Nanobody design against ABC-three component system middle component 8

The target was ABC-three component system middle component 8 from Bacillales, possibly a single domain of the full protein. The binder was a 112-residue nanobody (VHH), numbered sequentially rather than by an antibody scheme.

Target sequence: MLIPHKYMNLEKSVLKMSGSIIEVFLNNKTIEFDYLFKIIERKYGIEIYELFIPSLSLLYCLGKINYIVEEDLLEWRNED

Starting nanobody: EVQLVESGGGLVQAGGSLRLSCVASGIDFDNWFMAWYRQPPGNERDWVATIFGKHTFYADSVKGRFTVSRDNAKNTLYLQMNSLEPEDTATYYCWDLGRSIWGQGTLVTVSS

Predicted structure:
């Protein structure tokens, strides 16, 4: 376990939020950071302040998204 | 080997300020997601602040007093801590979620 037992619920929450982010990308190839944040905030409320960035980082580490720094855009990666 | 090294901790009087640094050593420093956590003596590790691109997020307990920032050229994450209170006494850790690694921590002690 990379995170202590106390934080096990945090891991489950990160996975759940990552899934919700993936659902947004099903119909959007790119999305502004602030707009994605608002969509997810509507579903998760105040949990977003701790969990959103870890959830994005998980998707980045899995090779599923890119971040375009200059435009503050998130982009879904197509393998093909 | 990739390591995160925190520094800048020490003893400070209440109302004082400290600036913590977290430097990555190794080949692939990635500061997409960097965060500060702290562990007060005898207590659980708590989230403090997070930075991603131009975006920052803070725990309510430190909002307005702490500022997270980074210098990409130096591969360094900072935490500026102002108006310190005894309750801020803790070991402070940086975390790089991209590599799932923690630093060794730097102790901050705030005396009244």
């Amino acid at each position: 376990m990379l995170i202590p037992h106390k934080y096990m619920n945090l891991e489950k929450s990160v996975l759940k939020m990552s899934g919700s982010i993936i659902e947004v990308f099903l119909n959007n190839k790119t999305i502004e950071f602030d707009y994605l944040f608002k969509i997810i905030e509507r579903k998760y409320g105040i949990e977003i302040y701790e969990l959103f960035i870890p959830s994005l980082s998980l998707l980045y580490c899995l090779g599923k998204i890119n971040y375009i720094v200059e435009e503050d855009l998130l982009e879904w990666r197509n393998e093909d | 080997e990739v390591q995160l090294v925190e520094s800048g901790g020490g003893l400070v009087q209440a109302g004082g300020s400290l600036r913590l640094s977290c430097v990555a050593s190794g080949i692939d420093f990635d500061n997409w997601f960097m965060a500060w956590y702290r562990q007060p003596p005898g207590n659980e590790r708590d989230w403090v602040a997070t930075i991603f691109g131009k975006h920052t997020f803070y725990a309510d307990s430190v909002k307005g007093r702490f500022t997270v920032s980074r210098d990409n050229a130096k591969n360094t994450l900072y935490l500026q801590m102002n108006s310190l209170e005894p309750e801020d006494t803790a070991t402070y850790y940086c975390w790089d979620l991209g590599r799932s690694i923690w630093g060794q921590g730097t102790l901050v002690t705030v005396s009244s």

The site was largely helical, comprising target L10, F33, D34, F37, Y49, E50, I53, P54, L56, S57, Y60, C61 and V69, with Y67 and D72 on strands and K6 in a loop. It thus combined a hydrophobic, aromatic surface with a few charges. All structures and outcomes here were computed, and none was measured at the bench. Each variant was built on the best design so far, called the working design, and compared with it. Substitutions always refer to the binder.

1. Introduced into the starting binder, W32M and H55Y gave a much lower predicted affinity. W32 in CDR1 had rested against target Y60 and Y67, while H55 in CDR2 had touched target F33 and hydrogen-bonded to D72. The variant could not be placed reliably. The bulkier tyrosine may have missed histidine's bonding geometry, though methionine's lack of a ring could also have contributed.

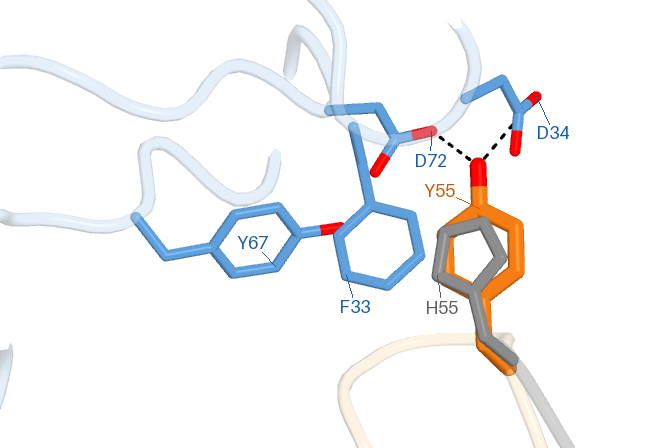
H55Y near target F33, D34, Y67 and D72, with the old side chain gray, the new one orange and target residues blue, as in all close-ups. Throughout, dashed lines are the polar contacts of just the one model drawn; the text counts only contacts that most of the models share.

2. Computationally, the binder carrying F33M, F52Y and K54L bound far less favorably than the working design. Binder F33 in CDR1 had covered target I53 and S57. In CDR2, F52 had nestled among target F33, I53, L56 and Y67, and K54 had formed a salt bridge with D72. No dependable pose emerged. Burying a hydroxyl and removing the positive charge were both plausible costs.

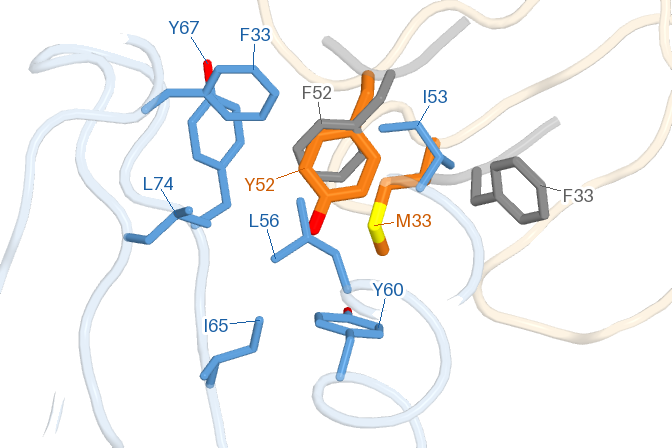
F52Y and F33M with target F33, I53, L56, Y60 and Y67.

3. F52P with G98V was predicted to weaken binding, and the binding mode became uncertain. Proline could hardly fill the hydrophobic space occupied by binder F52, and it would also constrain the CDR2 backbone. G98 in CDR3 had only grazed target C61, and the effect of valine there could not be separated out.

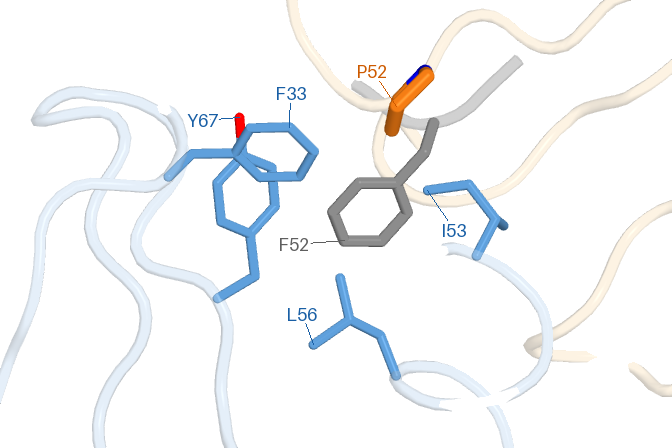
F52P with target F33, I53, L56 and Y67.

4. Modeling suggested that, with W32F and F57I, the binder lost much of its affinity. Binder F57 in CDR2 had lain against target F33, F37 and I53, a patch well suited to a flat ring, which the branched isoleucine may have covered poorly. W32F also shrank the ring beside target Y60 and Y67. Without a trustworthy pose, neither effect could be checked.

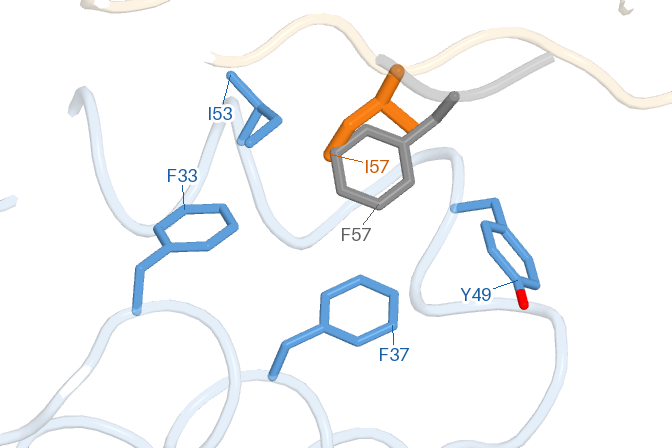
F57I with target F33, F37, Y49 and I53.

5. The predicted verdict on K54H, H55K and L97M was much worse binding, with no clear placement on the target. Binder K54 and H55 had both engaged target D72, and exchanging them may have misaligned the salt bridge and hydrogen bond. Methionine meanwhile put a more flexible chain where L97 of CDR3 had met target P54 and S57.

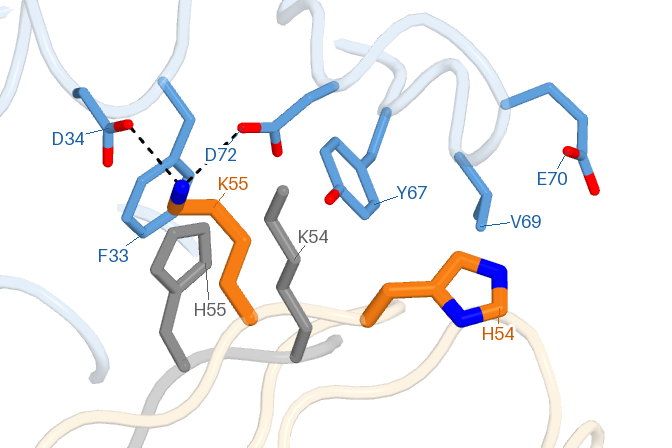
H55K and K54H with target F33, D34, Y67 and D72.

6. Once introduced, W32R, F52G and F57L sharply compromised the modeled affinity. Together they stripped away aromatic rings that had faced target F33, F37, I53, L56, Y60 and Y67. Losing so much nonpolar surface probably explained why no convincing complex was found.

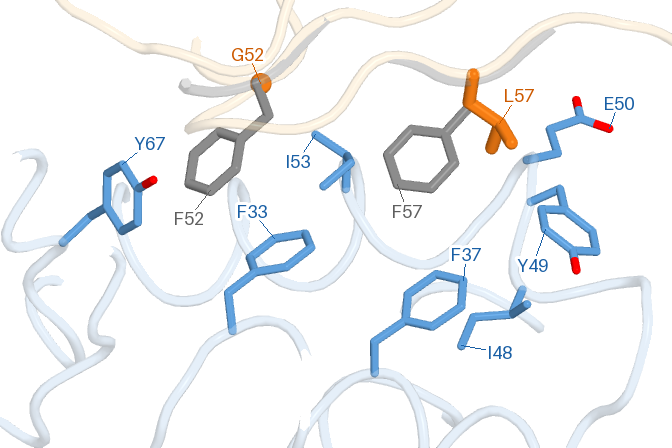
F57L and F52G, laid onto the earlier design's pose, with target F33, F37, I53 and Y67.

7. In the calculations, the binder with F57M, L97R and S100V compared very poorly with the working design, and its pose was unresolved. Methionine removed the ring facing target F33 and F37, and arginine brought a charge to the nonpolar P54. Binder S100 in CDR3 had merely brushed target L2, making it the least likely source of the loss.

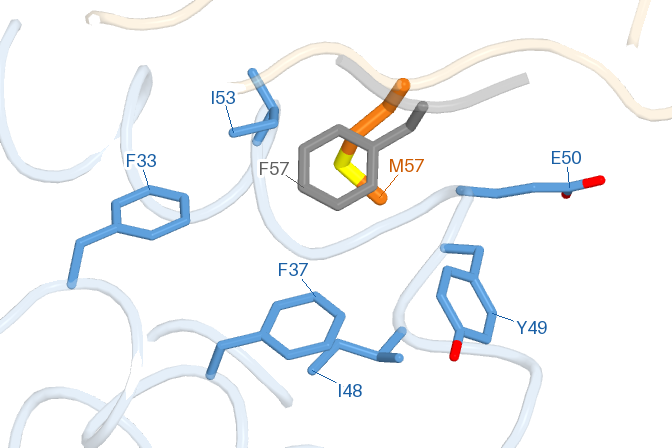
F57M with target F33, F37, Y49 and I53.

8. F52W with K54G was expected to weaken binding greatly. Tryptophan may have been too large for the space among target F33, I53, L56 and Y67, while glycine could not pair with D72. The variant yielded no reliable structure to distinguish these explanations, and the starting binder remained the working design.

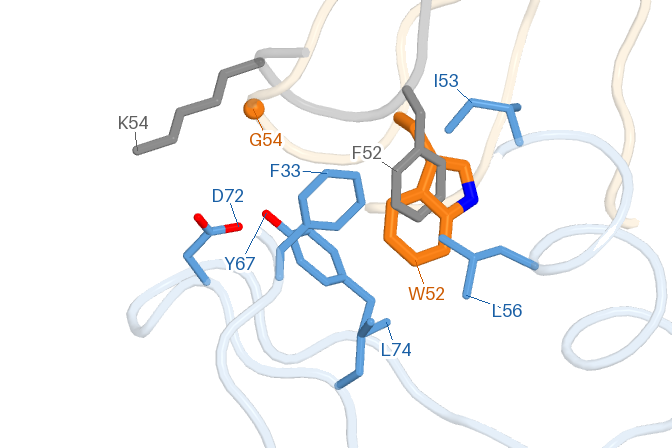
F52W and K54G with target F33, I53, L56, Y67 and D72.

9. Modeling suggested that, upon W32F, G53Y and G98L, the binder gained a great deal of affinity. The glycines, in CDR2 and CDR3, had only skimmed the target. Now binder Y53 lay against target Y67 and V69, and L98 against Y60 and C61. Framework Y37 also gained a hydrogen bond to target E50. F32 kept no consistent contact, so the benefit probably came from the newly covered hydrophobic surface, although no substitution was tested alone. This variant became the working design.

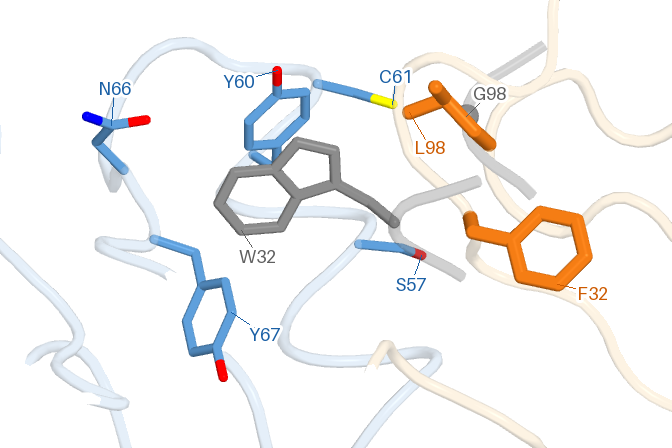
G98L and W32F with target S57, Y60, C61 and Y67.

10. For F52I and L97I, the computed verdict was far poorer binding. Binder F52 had been touching target F33, I53 and Y67, and L97 had rested on P54. Both replacements were still hydrophobic, yet the pose became unreliable. Isoleucine may have lacked the reach and flat face needed between the target rings at position 52.

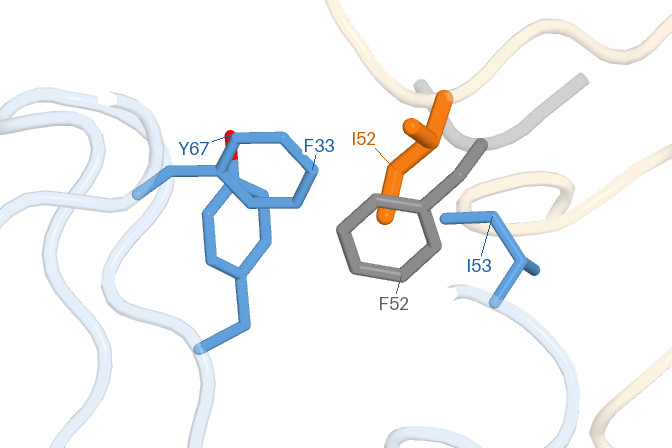
F52I with target F33, I53 and Y67.

11. Placed in the binder, F52Y and H55M gave a greatly reduced predicted affinity and no credible pose. Methionine could not reproduce histidine's hydrogen bond to target D72, and tyrosine again pushed a hydroxyl toward a hydrophobic patch. Either could have unsettled CDR2.

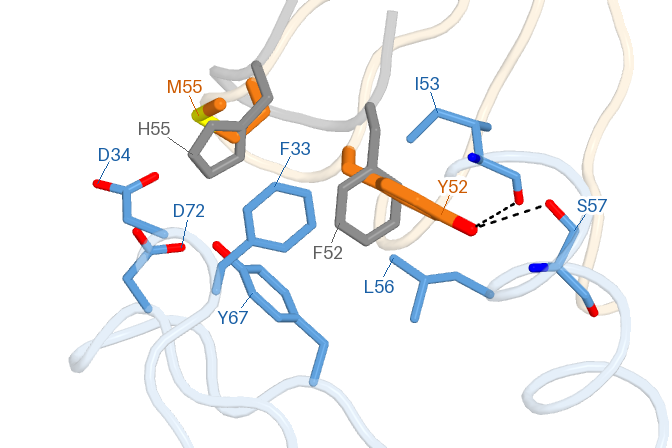
F52Y and H55M with target F33, I53, Y67 and D72.

12. Computationally, the binder carrying T50A and L97K bound much less well than the working design. T50 in CDR2 had sat against target I53, which alanine scarcely reached. K97 still met target P54, but brought a charge to a nonpolar spot. The binder shifted, parting its F33 from target L56 and its L98 from Y60, so the damage apparently spread beyond the substituted positions.

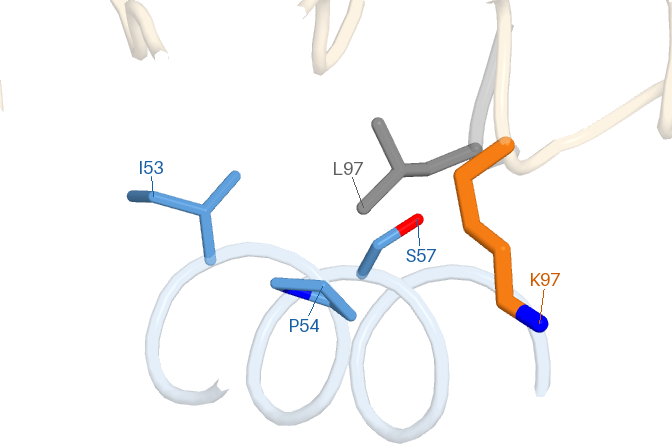
L97K with target I53, P54 and S57.

13. F33H with F57L was predicted to weaken binding. Binder F33 had spanned target I53, L56, S57 and Y60, whereas the more polar histidine retained only I53. L57 kept target F37 and reached Y49, but let go of F33 and I53. The pose moved as well, consistent with poorer coverage of the hydrophobic surface.

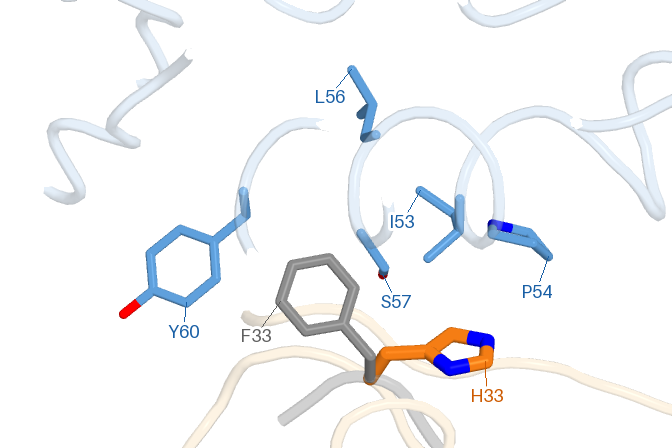
F33H with target I53, L56, S57 and Y60.

14. Modeling suggested that, with Y53R, W95I and S100Q, the binder retained about the same affinity. R53 lay against target Y67 and V69 as tyrosine had, presumably using the nonpolar part of its long chain. In CDR3, I95 gave up tryptophan's contact with target L10, and position 100 had no lasting contact before or after. These positions seemed tolerant, unless opposing effects canceled. The substitutions were not carried forward.

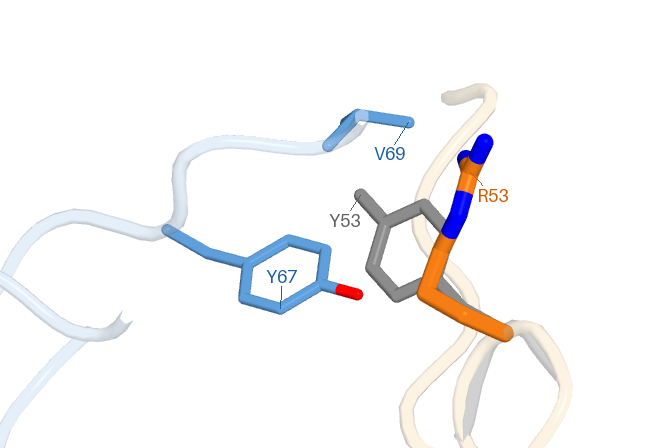
Y53R with target Y67 and V69.

15. The predicted verdict on F52W, H55R and L98Q was a steep decline in binding. W52 left target F33 while spreading onto L56, S57, Y60 and L74. R55 formed salt bridges with target D34 and D72, but binder K54 lost its own to D72. Q98 kept only target C61, and binder F33 slipped off L56 and Y60. The larger side chains seemed to have gained contacts by displacing the binder from a better fit.

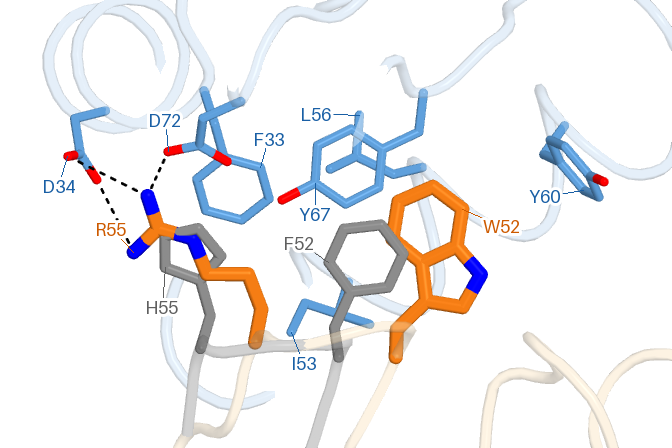
F52W and H55R with target F33, D34, I53, L56, Y60, Y67 and D72.

16. Introduced together, F33G and L97I improved the predicted affinity. Glycine surrendered nearly all the contacts of binder F33, but binder F32 now settled onto target L56 and S57, possibly using the vacated room. I97 added target I53 to its contact with P54, and binder Y37 drew against target E50. The gain appeared to come from repacking and could not be assigned to either substitution alone. This variant became the working design.

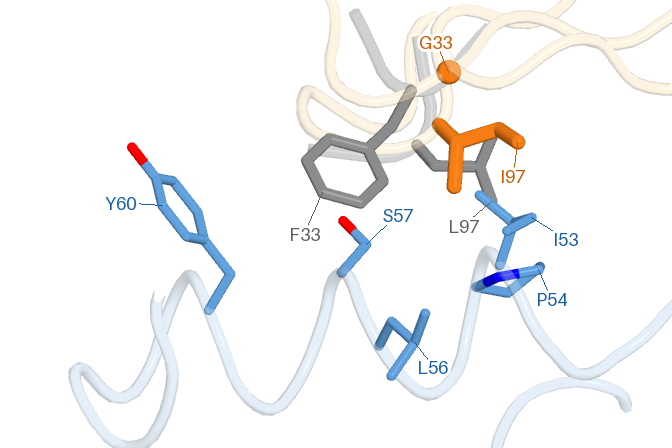
L97I and F33G with target I53, P54, L56, S57 and Y60.

17. As modeled, the binder with Y53S, H55N and F57R bound far less favorably than the working design and had no well-defined pose. Serine was probably too short to cover target Y67 and V69, and asparagine may not have preserved the bond to D72. Arginine put a charge where binder F57 had faced target F33, F37, Y49 and I53.

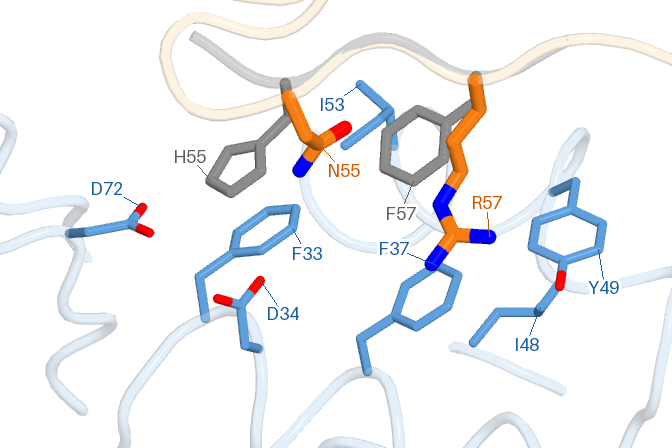
F57R and H55N, laid onto the earlier design's pose, with target F33, F37, Y49, I53 and D72.

18. T50N with F57V was predicted to weaken binding severely. N50 traded packing on target I53 for hydrogen bonds to the backbone of Y49 and E50. The small V57 held only target Y49, and binder I97 also lost I53. The new polar bonds evidently did not repay the lost hydrophobic contact.

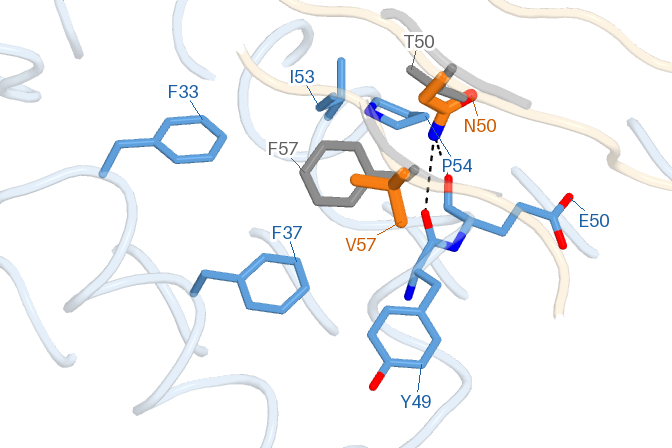
F57V and T50N with target F33, F37, Y49, E50 and I53.

19. Modeling suggested that, upon I97L and L98K, the binder lost affinity. L97 kept target I53 and P54 and added a backbone hydrogen bond to S57, while K98 stayed on Y60 but left C61. Binder W95 also came away from target L10 and P54, and Y37 no longer packed against E50. Lysine may have suited this nonpolar patch poorly, though the return to leucine could have contributed.

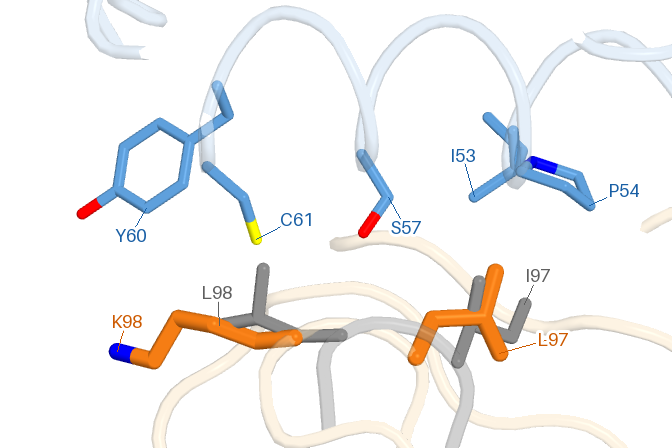
I97L and L98K with target I53, P54, S57, Y60 and C61.

The best design overall was variant 16, carrying W32F, F33G, G53Y, L97I and G98L. It was predicted to bind far better than the starting nanobody, with a confidently modeled interface.

Final nanobody: EVQLVESGGGLVQAGGSLRLSCVASGIDFDNFGMAWYRQPPGNERDWVATIFYKHTFYADSVKGRFTVSRDNAKNTLYLQMNSLEPEDTATYYCWDILRSIWGQGTLVTVSS

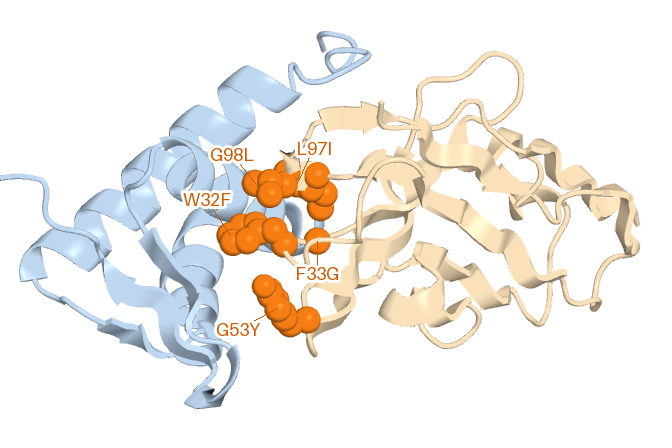
The final complex, with the target pale blue, the binder pale orange and side chains that differ from the start as orange spheres.

Taken together, the predictions favored close hydrophobic coverage around target I53, with phenylalanines at binder positions 52 and 57 facing target F33 and its aromatic neighbors. Every variant replacing either ring fared worse, although each carried other substitutions too. The same held for T50, beside target I53, and for K54 and H55, which supplied a salt bridge and a hydrogen bond to target D72.

Around this core, the models preferred a long side chain at binder 53, tyrosine or arginine, over target Y67 and V69. They favored nonpolar I97 on target I53 and P54, and L98 on Y60 and C61. Glycine at binder 33, paired with I97, accompanied F32 settling on target L56, S57 and Y60. Framework Y37, E44 and W47 completed the interface at target E50, K6 and Y49, but were never varied.

The predictions argued against resizing the central rings, placing charged or polar side chains at binder 97 and 98, and accepting extra hydrogen bonds or salt bridges at the expense of hydrophobic fit.